# Designing a minibinder for a spider ion transport peptide-like protein

The binder covers a mostly helical surface of an ion transport peptide-like protein from Araneidae, the orb-weaving spiders. The patch includes a short loop and mixes hydrophobic side chains with charged ones.

The target sequence, which may be one domain of the protein: MNPSPLAYFLVMFLAVVSASVDREAKRSFSDLGCMGVYDKAKFARLDRMCEECYQLFRESDVHTSCRSNCFKNEYFTGCVDALLLRKDQQRLDYMVEQLYGRRR

The starting binder, 63 residues with three helices: MSEKERLERIKAFARWFIENVGAGLSSETKIRYYLRFAEYFEKNPDDEEARELLEKLKEIVKS

A model of the two together, with the target as the first chain:
């Protein structure tokens, strides 16, 4: 069964948009100093946490500091507290270490 | 998010700030953060913890 022309165009459009978003996310990953294995879901989760923290406390250095050094910083920890996610701190730190990539 | 939920989250951020980074920041940054916290805490004068946190933030600004 051949897909309709409309279905083909929608699939092609979604594929192009997805690839562009992925390339930009990988550039951000590298630019933030992440040296580990790029994991789209983990990176997006941590990046969203920093954005939510900034929306909570609207000082520009909150967002920038939270993302710095591949989320391996004191502001990220403070944002975890502010989002009432302290019980998840160990799991989130593990995600940071996987993205960060530094051994020992 | 309700105003009460926002207040609880901002109190959590203030606790972290006081315990971890506040004393090490420039005077300008301490004042800027204090004023932002005060915007939320002064709108909620019946919250005892918020009042206590604001007093601790004042001490950081003076330090």
């Amino acid at each position: 069964m051949n897909p309709s022309p409309l279905a083909y165009f929608l699939v092609m459009f979604l594929a192009v948009v997805s690839a562009s978003v992925d390339r930009e996310a990988k550039r951000s990953f590298s630019d933030l100093g992440c040296m580990g294995v790029y994991d789209k879901a983990k990176f997006a989760r941590l990046d969203r946490m920093c954005e939510e923290c900034y929306q909570l406390f609207r000082e520009s250095d909150v967002h920038t500091s939270c993302r710095s050094n591949c989320f391996k910083n004191e502001y990220f920890t403070g944002c975890v507290d502010a989002l009432l996610l302290r019980k998840d701190q160990q799991r989130l730190d593990y995600m940071v270490e996987q993205l960060y990539g530094r051994r020992r | 998010m309700s105003e009460k939920e926002r207040l609880e989250r901002i109190k959590a951020f203030a606790r972290w700030f006081i315990e971890n980074v506040g004393a090490g920041l420039s005077s300008e940054t301490k004042i800027r953060y204090y004023l932002r916290f005060a915007e939320y805490f002064e709108k909620n004068p019946d919250d005892e913890e918020a009042r206590e946190l604001l007093e601790k933030l004042k001490e950081i600004v003076k330090s």

All structures and outcomes here are computational predictions, not measurements. Each trial makes several replacements in the working design, the best binder so far.

## 1. E28S/F37W/K43E

In the binder's second helix, F37 rests against target F57, while E28 and K43 have no steady partner on the target. Would you agree that E28S/F37W/K43E should bind better than the starting design?

No, it is predicted to bind far worse and is dropped. It cannot be placed on the target with confidence, so there are no contacts to explain the loss.

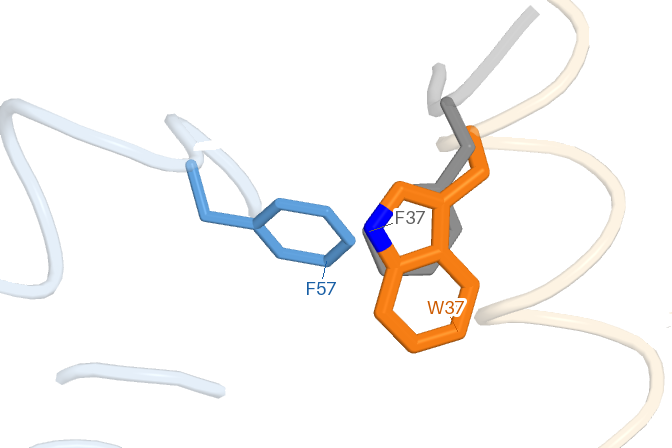
F37W beside target F57, with the old side chain gray, the new one orange and the target's residues blue. Here and below, any dashes link polar atoms that lie close in one sampled model; some don't hold up in repeat predictions, and the text doesn't count them.

## 2. S26D/F37W/E55R

Binder F37 touches target F57, whereas loop residue S26 and third-helix E55 make no lasting contact. Is S26D/F37W/E55R likely to hurt the interaction?

Yes, it likely hurts a great deal, and the starting design stays. W37 still meets target F57, and binder V21 shifts from target E74 to Y75. The larger ring may fit poorly in this background, but it is not tested alone and the contacts explain little.

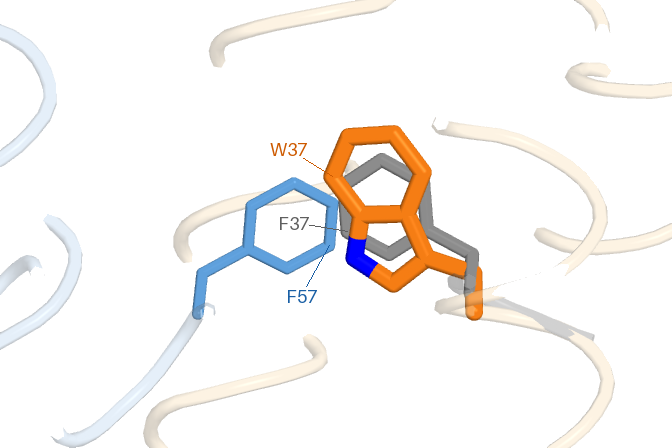
F37W next to target F57.

## 3. R6D/E8N/Y40H

In the binder's first helix, R6 grazes target Q55 and L56, and E8 grazes target L84. Second-helix Y40 just reaches target L56. How would R6D/E8N/Y40H change engagement with the target?

Predicted engagement weakens sharply, and the variant is discarded. No reliable binding arrangement emerges. Reversing the charge at position 6 may be unfavorable near an acidic site, though the other replacements could also matter.

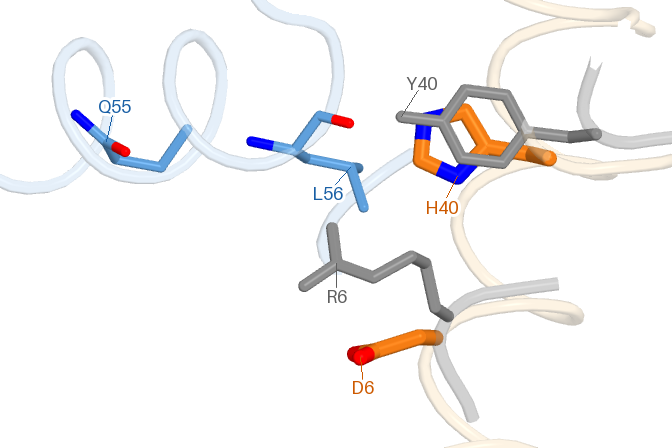
R6D and Y40H with target Q55 and L56.

## 4. I10M/F37W/K58E

Binder I10, in the first helix, lies against target L56, and F37 against target F57. Third-helix K58 has no steady contact. Is it fair to expect I10M/F37W/K58E to bind better than the working design?

No, predicted binding is about equal, so nothing is kept. M10 reaches both target L56 and F57, and W37 stays on F57. However, binder W16 loses its hydrogen bond to the target's E74 backbone, binder Y33 loses its bond to target Y75, and binder V21 leaves target E74. The gains and losses may cancel.

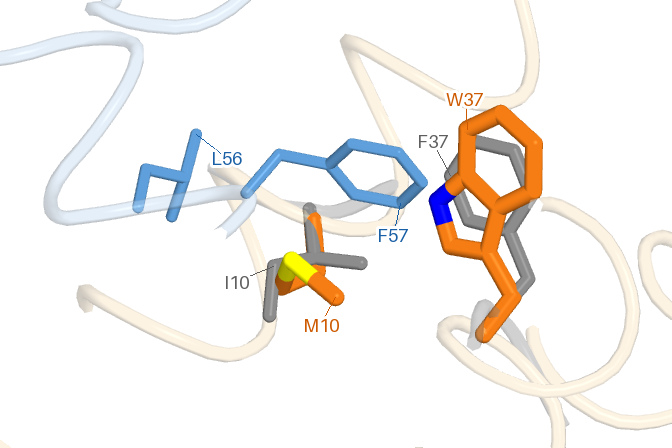
I10M and F37W with target L56 and F57.

## 5. I10M/S27A/F37W

Binder I10 and F37 again start on target L56 and F57 respectively, and second-helix S27 has no steady partner. Could you say whether I10M/S27A/F37W is likely to harm binding?

It should actually help, and this becomes the working design. M10 spans target L56 and F57, and W37 meets F57. The same hydrogen bonds disappear as in trial 4, but binder V21 loses no contact.

Flexible methionine may suit this hydrophobic patch and help accommodate tryptophan. Still, trial 4 shares that pair, so the difference lies in adding S27A or keeping K58, neither of which steadily touches the target.

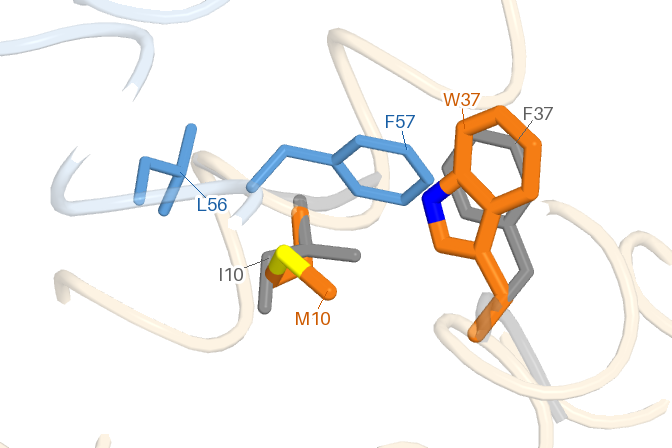
I10M and F37W beside target L56 and F57.

## 6. Y40V/E42L/N44H

In the working design, second-helix Y40 and E42 and loop residue N44 make no stable target contact. What would Y40V/E42L/N44H do to engagement?

It strengthens modelled engagement, and all three replacements are carried forward. The new residues also lack steady contacts. Elsewhere, binder R6 settles against target L56 and hydrogen-bonds to its backbone, binder R36 gains packing against target E59, and binder F13 leaves target V62. The benefit may be indirect, through a small adjustment of the helices.

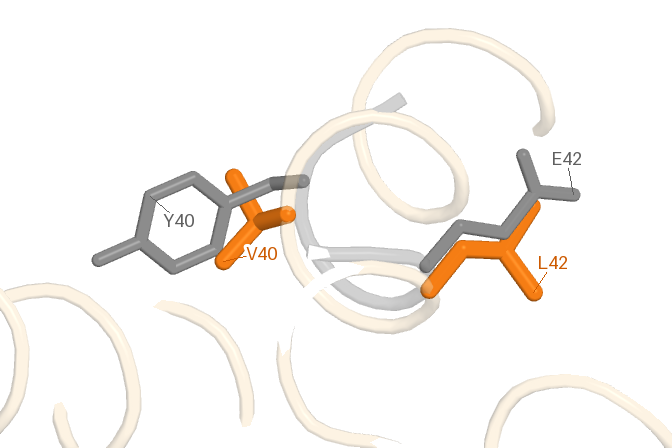
Y40V and E42L, with no target residue near enough to draw.

## 7. M10G/F13V/R32Q

Binder M10 covers target L56 and F57, and first-helix F13 sits against target F57, G78 and A82. Second-helix R32 forms salt bridges with target E59 and D61. M10G/F13V/R32Q should improve on the working design: agree or disagree?

Disagree; predicted binding is far worse, and the variant is dropped. Its position on the target is uncertain. Smaller side chains probably strip away hydrophobic packing, glycine can destabilize a helix, and neutral glutamine cannot form salt bridges.

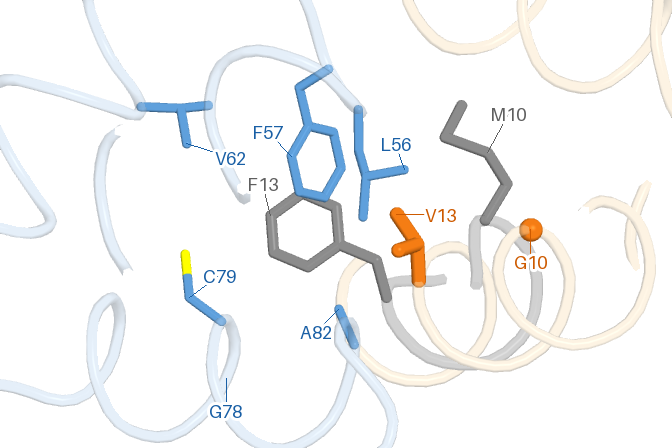
M10G and F13V with target L56, F57, V62, G78, C79 and A82.

## 8. R6N/N20K/R32H

Binder R6 hydrogen-bonds to the backbone of target Q55 and L56, first-helix N20 brushes target E74, and R32 pairs with target E59 and D61. Would R6N/N20K/R32H be likely to damage the interaction?

Yes, the predicted damage is severe, and the working design stands. No dependable complex is modelled. Asparagine and histidine are shorter than arginine, and histidine is mostly uncharged, so lost reach and charge are plausible causes.

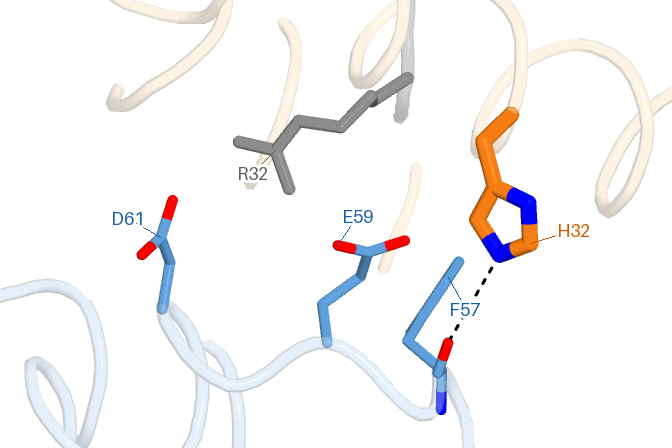
R32H with target F57, E59 and D61.

## 9. N20S/S26D/E55R

Binder N20 lightly touches target E74, while S26 and E55 have no regular contact. How would engagement respond to N20S/S26D/E55R?

It is predicted to strengthen, and the variant becomes the working design. S20 still only brushes target E74, but binder W16 regains its hydrogen bond to that residue's backbone, and binder V21 now lies against it. Binder R6 loses its packing on target L56.

The smaller serine may let its neighbors settle around target E74, although its effect is not isolated. S26D and E55R also appear in the much poorer trial 2, so their company evidently matters.

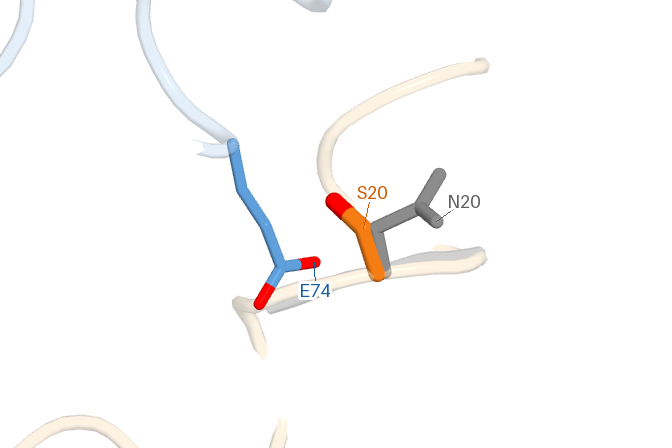
N20S beside target E74.

## 10. L25A/D26S/W37F

In the binder's loop, L25 skims target Y75 and D26 has no steady partner, while W37 rests on target F57. Would you expect L25A/D26S/W37F to be the better binder?

No, it is computed to be about equal and is not adopted. F37 still meets target F57, and A25 has no steady contact. Binder Y33 gains a hydrogen bond to target Y75 but leaves target V62, and binder R36 loses packing against target E59. Either aromatic ring seems workable at position 37 in this background.

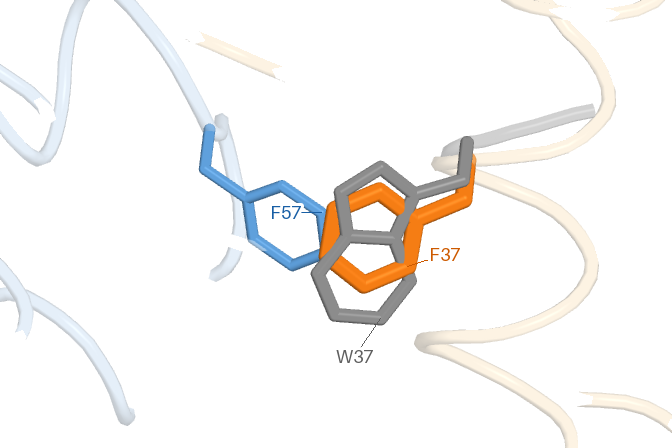
W37F beside target F57.

## 11. R6E/R32D/Y33E

Binder R6 bonds to the backbone of target L56, and R32 pairs with target E59 and D61. Second-helix Y33 lies across target F57, E59, D61 and V62, hydrogen-bonding to D61. Is R6E/R32D/Y33E likely to hurt binding?

Yes, it likely hurts badly and is rejected. No trustworthy placement is found. Acids at positions 32 and 33 would face the target's own acids, probably turning attraction into repulsion.

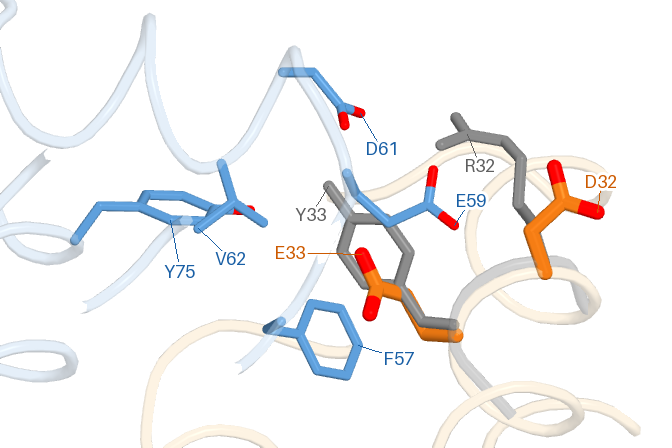
R32D and Y33E, laid onto the earlier design's pose, with target F57, E59, D61, V62 and Y75.

## 12. L25F/R32K/Y33N

Binder L25 just reaches target Y75. R32 and Y33 both engage target E59 and D61, and Y33 also covers target F57 and V62. How would L25F/R32K/Y33N alter engagement?

Computed engagement falls steeply, so the working design stays. The binding arrangement is unresolved. Keeping a positive charge with lysine is not enough in this combination, perhaps because the site needs arginine's broad charged group, tyrosine's ring, or both.

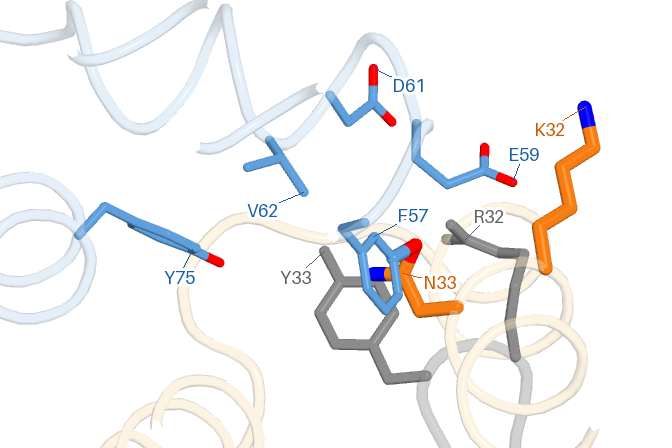
R32K and Y33N with target F57, E59, D61, V62 and Y75.

## 13. R6L/R9H/R32H

First-helix R9 lies along target L56, A82 and L84. Binder R6 holds the target's L56 backbone, and R32 bridges to target E59 and D61. Do you agree that R6L/R9H/R32H should bind better?

No, it is expected to bind far worse and is set aside. Its contacts cannot be assigned reliably. Leucine's side chain cannot hydrogen-bond, and histidine probably matches neither the long packing surface of R9 nor the charge of R32.

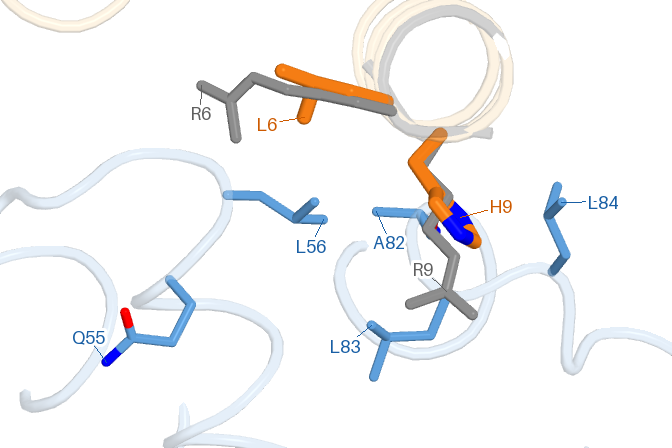
R6L and R9H with target Q55, L56, A82, L83 and L84.

## 14. R6E/R9K/R32S

Binder R6 and R9 meet the target around L56, and R32 meets its E59 and D61. Might R6E/R9K/R32S impair the interaction?

Yes, a large loss is predicted, and nothing is carried forward. The binder finds no convincing position. Although K9 stays positive, serine cannot make the salt bridges, and E6 adds negative charge that may be unwelcome at this acidic site.

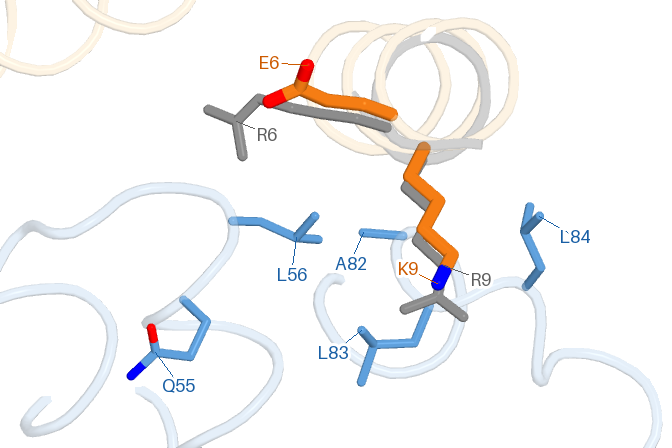
R6E and R9K with target Q55, L56, A82, L83 and L84.

## 15. R9L/L25F/R32Q

Binder R9 contacts target L56, A82 and L84, L25 grazes target Y75, and R32 pairs with target E59 and D61. What happens to engagement with R9L/L25F/R32Q?

It is predicted to weaken greatly, and the variant is dropped. The modelled complex is too uncertain to read. Leucine looks compatible with the hydrophobic neighbors of position 9, so the lost charge at 32 is a plausible cause, though not an isolated one.

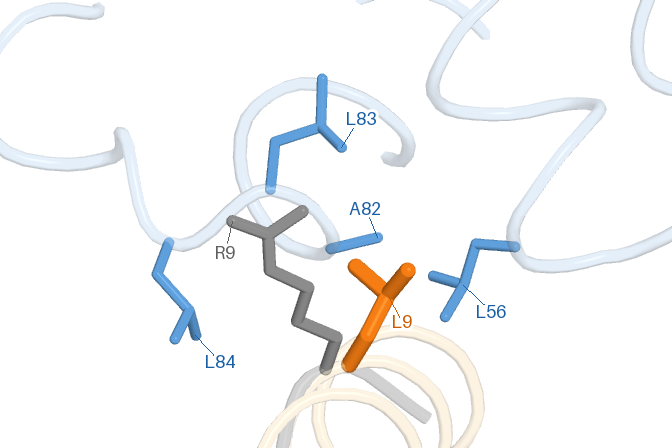
R9L, laid onto the earlier design's pose, with target L56, A82, L83 and L84.

## 16. E8Y/R32A/Y33R

Binder E8 skims target L84, while R32 and Y33 engage target E59 and D61, with Y33 also on target F57 and V62. E8Y/R32A/Y33R should outdo the working design: agree or disagree?

Disagree; predicted binding is much worse, and the working design is kept. No clear binding mode appears. An arginine at 33 apparently cannot stand in for both R32 and the tyrosine ring.

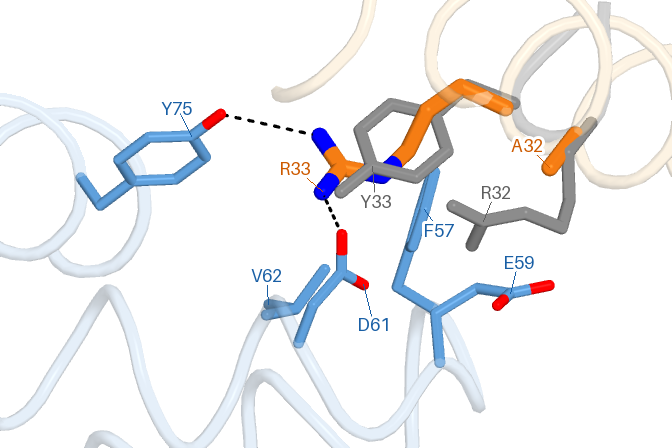
R32A and Y33R with target F57, E59, D61, V62 and Y75.

## What does this target want from a binder?

The best design overall comes from trial 9 and is predicted to bind far better than the start, with a confidently modelled interface. It carries I10M/N20S/S26D/S27A/F37W/Y40V/E42L/N44H/E55R.

Its sequence: MSEKERLERMKAFARWFIESVGAGLDAETKIRYYLRWAEVFLKHPDDEEARELLRKLKEIVKS

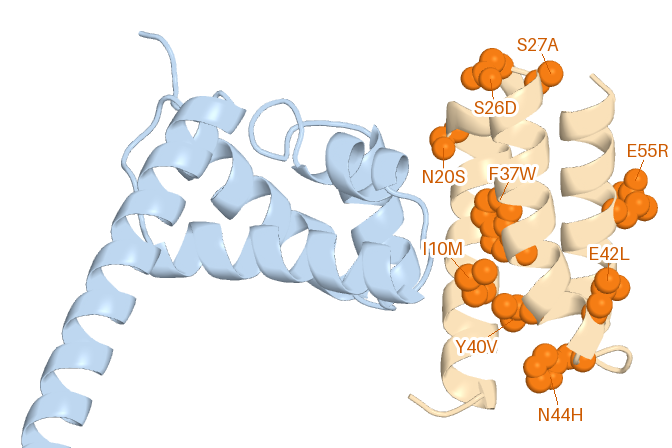
The final complex, with the target pale blue, the binder pale orange and side chains that differ from the start as orange spheres.

The predictions favor substantial hydrophobic side chains around target L56 and F57: methionine at binder position 10, phenylalanine at 13, and tryptophan or phenylalanine at 37. On one flank, binder R6 bonds to the target's L56 backbone and R9 stretches over target L56, A82 and L84. On the other, binder W16 and V21 cover target E74 and Y75.

Opposite target E59 and D61, they favor arginine at binder position 32 and tyrosine at 33, supported by R36, which pairs with target E59 and bonds to the target's R58 backbone. Positions outside the interface also deserve attention, since replacements there can improve predicted binding.

Above all, the predictions argue against replacing R32. Every variant without it fares far worse, although each also alters another contact residue. With the same caution about combined replacements, they disfavor acids at binder positions 6, 32 and 33, shrinking 10 and 13, and giving up R6, R9 or Y33.